The target is a HEPN domain-containing protein from Planctomycetota.

Target sequence: MNIRPEQHKLVKQWTEKAEEDFRTAGYLLVLKEDWPLNPVCFHSQQCVEKYIKALLVYCSIQFPKSHDVVELLNLVPENYRPDLSIYDLATINRFAVETRYPGEWEIVTRQEAEESTRIAGEVCQKIRQLLDKDVLDR

Starting minibinder: MSYEKVLKLLEELYEETGSEIFKIAVKLFKKDPDGDLTEEERREFIKEQVDPDDDDYEEIVEDALFTFSFFKSALNQ

Co-folded model of the target and the binder:
Amino acid sequence: MNIRPEQHKLVKQWTEKAEEDFRTAGYLLVLKEDWPLNPVCFHSQQCVEKYIKALLVYCSIQFPKSHDVVELLNLVPENYRPDLSIYDLATINRFAVETRYPGEWEIVTRQEAEESTRIAGEVCQKIRQLLDKDVLDR
Amino acid sequence: MSYEKVLKLLEELYEETGSEIFKIAVKLFKKDPDGDLTEEERREFIKEQVDPDDDDYEEIVEDALFTFSFFKSALNQ
Repeated sequence: MNIRPEQHKLVKQWTEKAEEDFRTAGYLLVLKEDWPLNPVCFHSQQCVEKYIKALLVYCSIQFPKSHDVVELLNLVPENYRPDLSIYDLATINRFAVETRYPGEWEIVTRQEAEESTRIAGEVCQKIRQLLDKDVLDR
Repeated sequence: MSYEKVLKLLEELYEETGSEIFKIAVKLFKKDPDGDLTEEERREFIKEQVDPDDDDYEEIVEDALFTFSFFKSALNQ
């Protein structure tokens, strides 16, 4: 797919911000202190959301202000849609709302945090494979 | 969790990730160490730290506010 220079720049910006979230989740996950693990899941969800938004920009698809990664993925044209597990997306989607609003936060287990980062890593890998070397490797 | 420990973690997150959200959160903690500002006053302070021409200006403002609120609640634990 040929994209305009300004789209190319915007796709890189979205993926760079998603990678910031991925690094944040990874850093918080391996802390040895008794931090709540909610931010690991929040940043994992943000990584997924931003990678899907990068893909939507790459496809020239406008998208709503939404944190629902299933809704966003459904906007991606079929021939560019990554093969992601519906169960994984539902898992990460759980953190789109609850972790954003204090007072509604639930206890997050280490297993849930580890699963969230695994999902984010898989999404990063699969979407980068779709975005072509010309957008990301240059 | 102590104020100094929260600030140190936020500074480490900025260094490790490059995300301005954590730098802004540190500034807000230093501006309002006792938590006396209202949410709207905090939002206005955060807006002063963000380039309004940034494509995701509103998202940065909301994420910084969320980050502050999360780590502020950790101080009581």

All structures and binding changes described here came from a model's predictions, not from measurements.

The first step, E58Q in the binder's fourth helix, left predicted binding about the same. E58 had formed a salt bridge with target K65, whereas the uncharged glutamine found no lasting partner. That ion pair appeared dispensable, and the starting design remained the baseline.

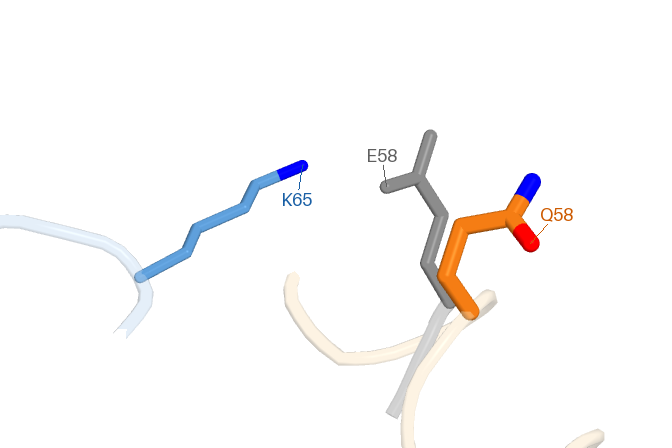
E58Q beside target K65, with the old side chain in gray, the new one in orange and target residues in blue. Here and below, any dashes link polar atoms that lie close in one sampled model; the text goes by what most predictions agree on, which may be fewer bonds.

K5N+A74V made no appreciable difference to the calculation and was not kept. In the first helix, asparagine gave up the salt bridge between K5 and target E33. In the fourth, valine rested against target W35, which alanine had only grazed. The two effects may have canceled, or both may have been small.

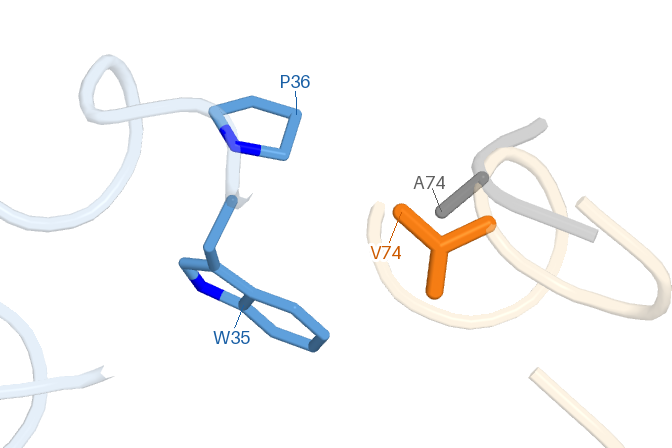
A74V with target W35 and P36.

D56E, in the loop before the fourth helix, was computed to be neutral. The aspartate had lain against target K17 and paired with its charge. The longer glutamate touched both K17 and target W14 but lost the salt bridge, and the baseline stayed as it was.

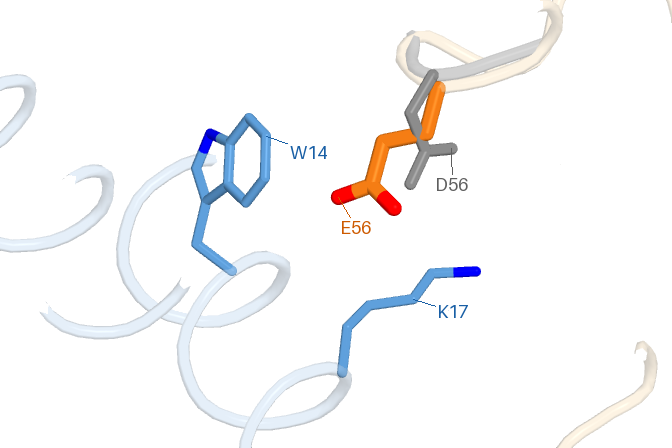
D56E with target W14 and K17.

Predicted binding was also essentially unchanged by E59Q in the fourth helix. E59 had sat close to the like charge of target E49, while glutamine lay against target K50. Removing a possible repulsion brought no evident benefit, so the mutation was set aside.

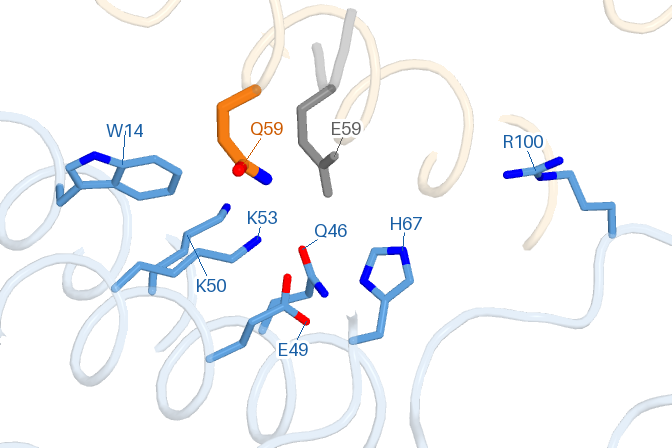
E59Q among target residues including E49 and K50.

L13H+A74I produced a large predicted loss. L13, in the first helix, had nestled against target Y27 and L28, and A74 had only brushed W35. The model could not place this variant reliably, so its contacts could not be read. A polar histidine would plausibly suit that hydrophobic patch poorly, but the bulkier isoleucine could also have been responsible.

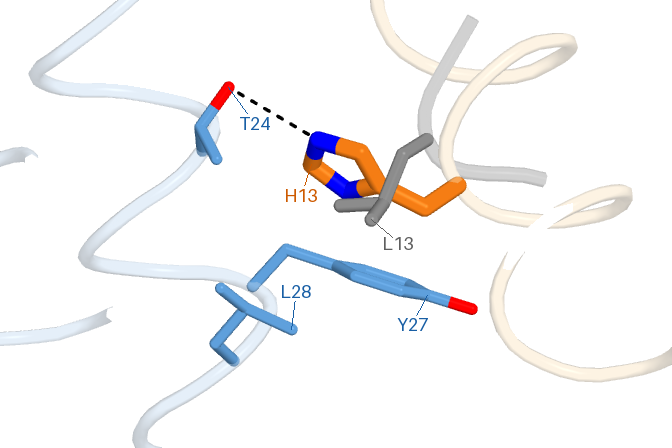
L13H with target T24, Y27 and L28.

F22Y+D63Y was neither favored nor disfavored by the calculation. In the second helix, Y22 kept the phenylalanine's contact with target T24 and added a hydrogen bond to target H43. In the fourth, Y63 traded a salt bridge with target R100 for packing against F42, Q46 and V97 and a hydrogen bond to the V97 backbone. Meanwhile, binder T17 lost its packing against target R23, and binder F66 parted from F42. The new contacts may simply have replaced old ones, and neither mutation was retained.

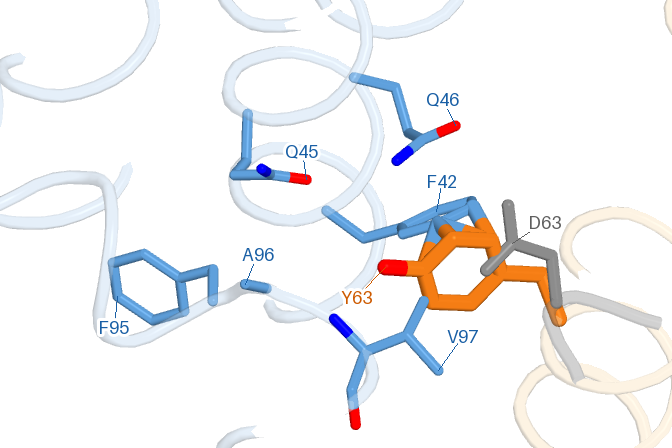
D63Y with target residues including F42, Q46 and V97, the old binder superimposed on the new pose.

S19H+S69Q gave a large predicted gain. S19, in the loop after the first helix, had touched target E20. Histidine kept that contact and reached target D21, forming a hydrogen bond well suited to an acidic partner. Position 69, in the fourth helix, merely exchanged a glancing contact with target W105 for one with P102, and binder V6 settled against W35. The contacts pointed to H19 as the likelier cause, although neither mutation was tested alone. Both entered the new baseline.

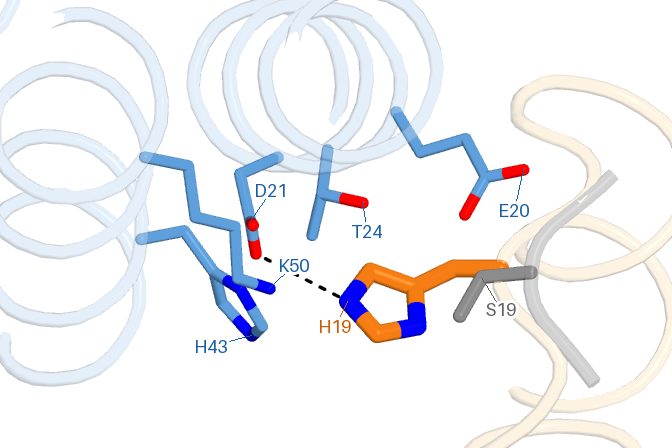
S19H with target residues including E20 and D21.

E58D had no clear effect on predicted binding and was not adopted. The shorter acid preserved the salt bridge with target K65. Together with E58Q, this suggested that neither exact length nor charge mattered much at this fourth-helix position.

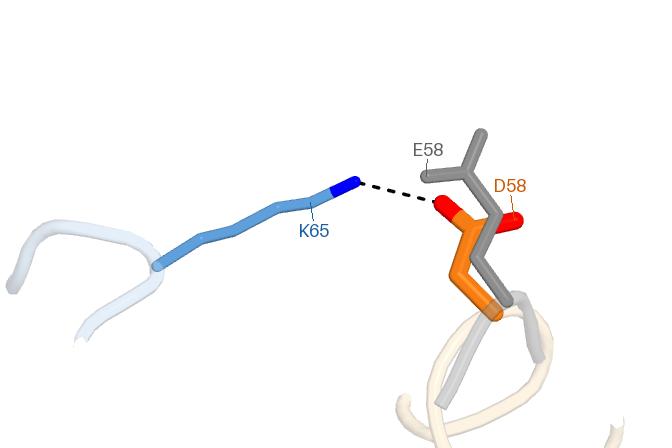
E58D with target K65.

The S73L variant was a poorer predicted binder than the baseline. Near the end of the fourth helix, serine had only skimmed target P102, whereas leucine pressed against target W105. The distant salt bridge between binder E58 and target K65 also disappeared, but that pair had seemed expendable before, so the contacts did not readily explain the loss.

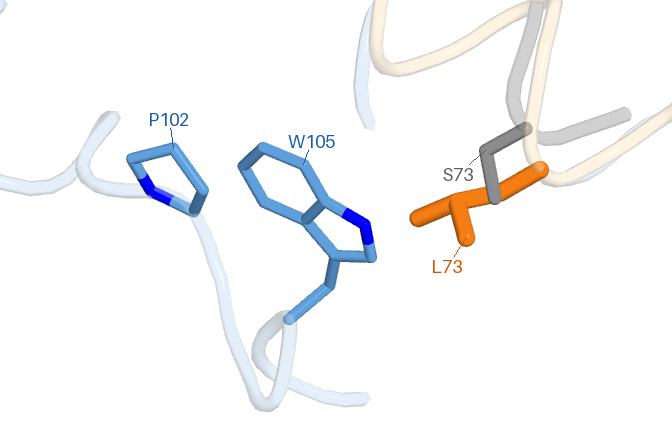
S73L with target P102 and W105.

F70Y, also in the fourth helix, was computed to be unfavorable. The phenylalanine had fitted against target P36, P39 and W105, and tyrosine retained these neighbors while also touching N38. Its hydroxyl gained no hydrogen bond, which may have made it costly to place among largely nonpolar rings.

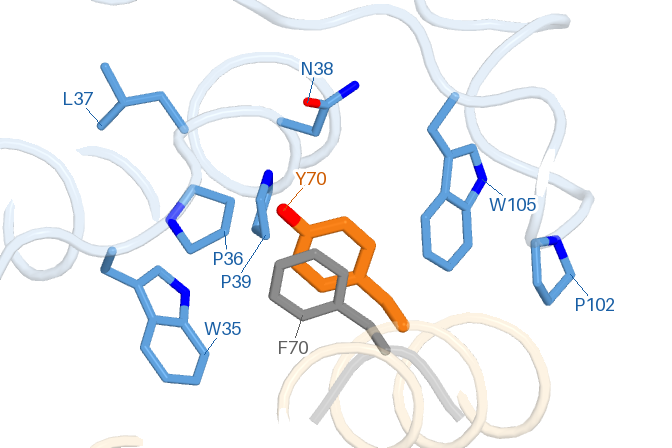
F70Y with target residues including P36, N38, P39 and W105.

The calculation strongly disfavored E12L in the first helix. Glutamate had made a hydrogen bond to target Y27, and leucine could only lie against that residue. Binder V6 also lost touch with target W35, while binder F70 moved against it. The result suggested that Y27 needed a polar partner here, and that hydrophobic contact was no substitute.

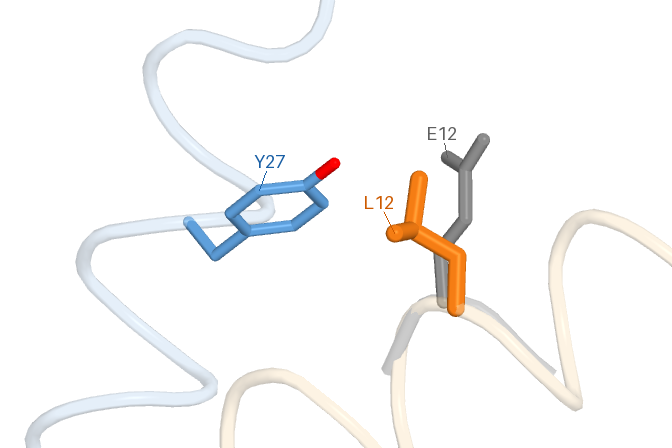
E12L with target Y27.

A large predicted loss followed F70L. Leucine still met target P39 and W105 but no longer reached P36, and binder D56 slipped away from target W14. With tyrosine also disfavored, this site seemed to call for the breadth of an aromatic ring without a polar tip. F70 stayed in the baseline.

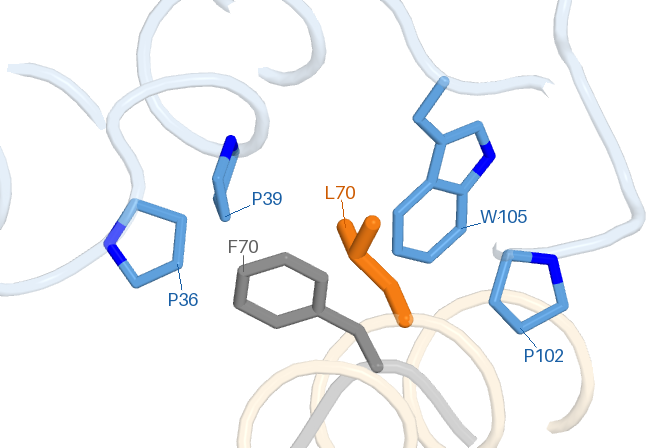
F70L with target P36, P39, P102 and W105.

V6E, in the first helix, was computed to be unfavorable. Valine had leaned on target W35, but glutamate made no persistent contact. Binder M1 also left W35, although binder L75 came to touch it. A charge beside this tryptophan probably disturbed the nonpolar group around it.

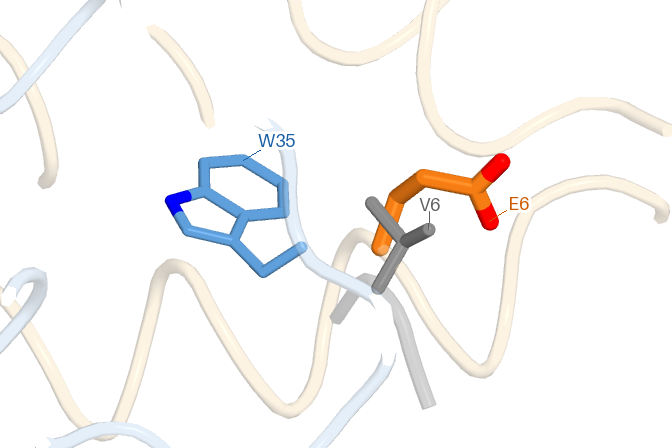
V6E with target W35.

D54H made a much poorer predicted binder. In the baseline, this loop aspartate had formed a salt bridge with target K17, which the mostly neutral histidine scarcely reached. Contacts from binder D56 to target W14 and from binder D63 to target F42 vanished as well. Unlike the ion pair at position 58, this one seemed to help hold its part of the binder in place.

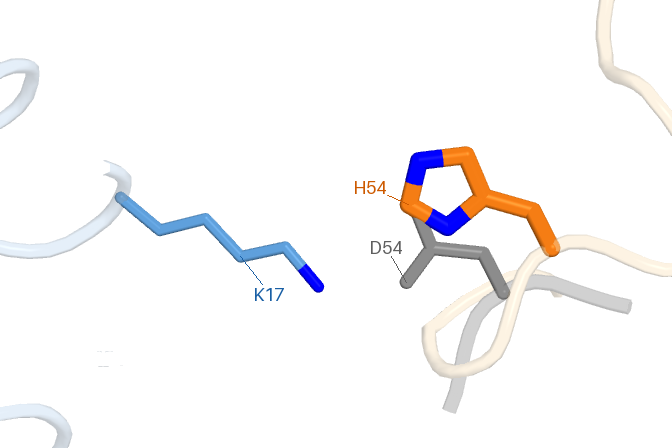
D54H with target K17.

F71W was favored by the calculation. This fourth-helix phenylalanine had contacted only target W35, whereas tryptophan spread across W35, P36 and P39. Binder L9 also regained contact with target L28. Proline rings stack well on aromatic faces, so the broader indole probably covered this surface more fully. W71 joined the baseline.

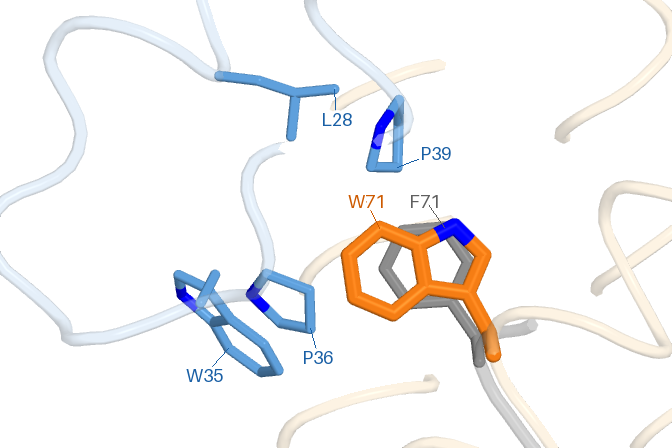
F71W with target L28, W35, P36 and P39.

L13M+D56S brought a predicted loss. Methionine kept the leucine's contacts with target Y27 and L28, and serine in the loop touched target K17 as well as W14. Elsewhere, binder F66 lost contact with target R100, and binder D63 paired with target K50 while approaching the like charge of D21. These shifts, the more flexible methionine or the missing loop charge could each have contributed, and neither mutation could be singled out.

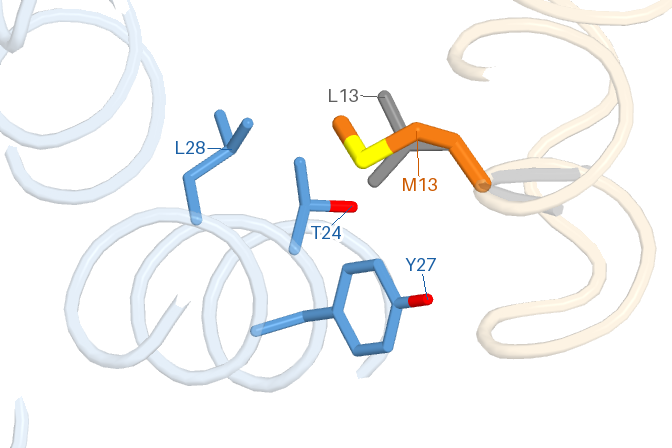
L13M with target T24, Y27 and L28.

The D55I variant was a better predicted binder. The loop aspartate had made only a fleeting contact with target L10, but isoleucine settled against target Q13, W14 and K17. Binder D56 gained a salt bridge with target K50, and binder F66 reached target T99. A branched hydrocarbon probably suited the tryptophan ring and the aliphatic stems of its neighbors better than a carboxylate did. The mutation was carried forward.

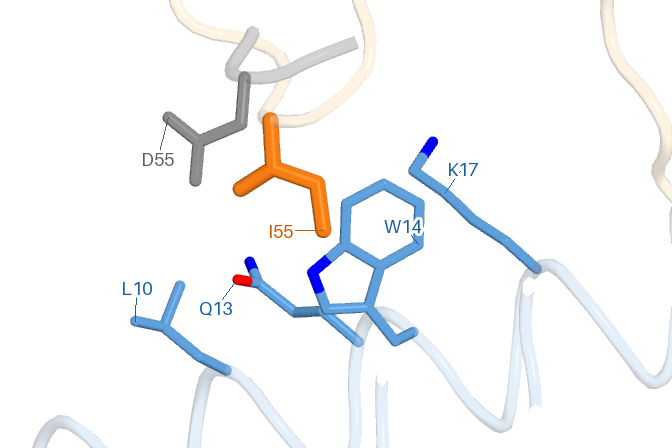
D55I with target L10, Q13, W14 and K17.

L9P+E58V was computed to be strongly unfavorable. L9 had bridged target L28, L31 and W35 from the first helix, and proline held none of those contacts. Binder M1 left W35, and the hydrogen bond from binder E12 to target Y27 broke. V58 lost the salt bridge with target K65, but E58Q had done so without a predicted penalty. The helix-disrupting proline was therefore the likelier cause, though it was not tested alone.

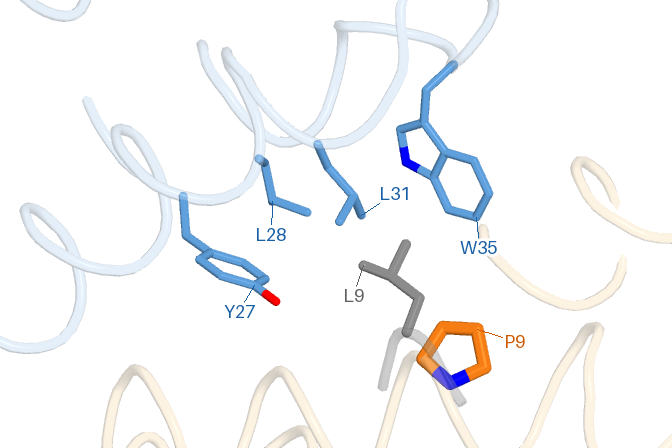
L9P with target Y27, L28, L31 and W35.

The best design combined S19H+D55I+S69Q+F71W. It was a far better predicted binder than the starting design, and its interface was modeled with confidence.

Final sequence: MSYEKVLKLLEELYEETGHEIFKIAVKLFKKDPDGDLTEEERREFIKEQVDPDDIDYEEIVEDALFTFQFWKSALNQ

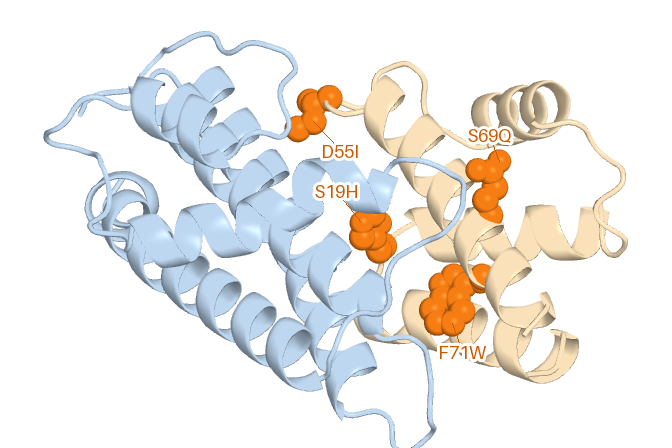
The final complex, with the target in pale blue, the binder in pale orange and the side chains that differ from the start as orange spheres.

Against this target, the predictions favored broad nonpolar coverage supported by a few well-placed polar groups. On the binder's fourth helix, they favored phenylalanine at 70 against target P36, P39 and W105, and tryptophan at 71 across W35, P36 and P39. Binder F66, never varied, lay against target F42, T99, R100 and W105. On the first helix, leucines at 9 and 13 covered the target surface from Y27 to W35, and the calculation preferred a hydrogen-bonding glutamate at 12 for Y27. In the loops, it favored an acid at 54 for target K17, a branched hydrophobic residue at 55 for W14 and its neighbors, and probably histidine at 19 for D21.

The predictions argued against a charge at binder position 6, a smaller or hydroxyl-bearing side chain at 70, leucine at 12 or 73, and histidine at 54. Less certainly, because the mutations came in pairs, they argued against proline at 9 and against replacing L13. The salt bridge from position 58 to target K65 appeared optional, and added contacts alone did not guarantee a predicted gain.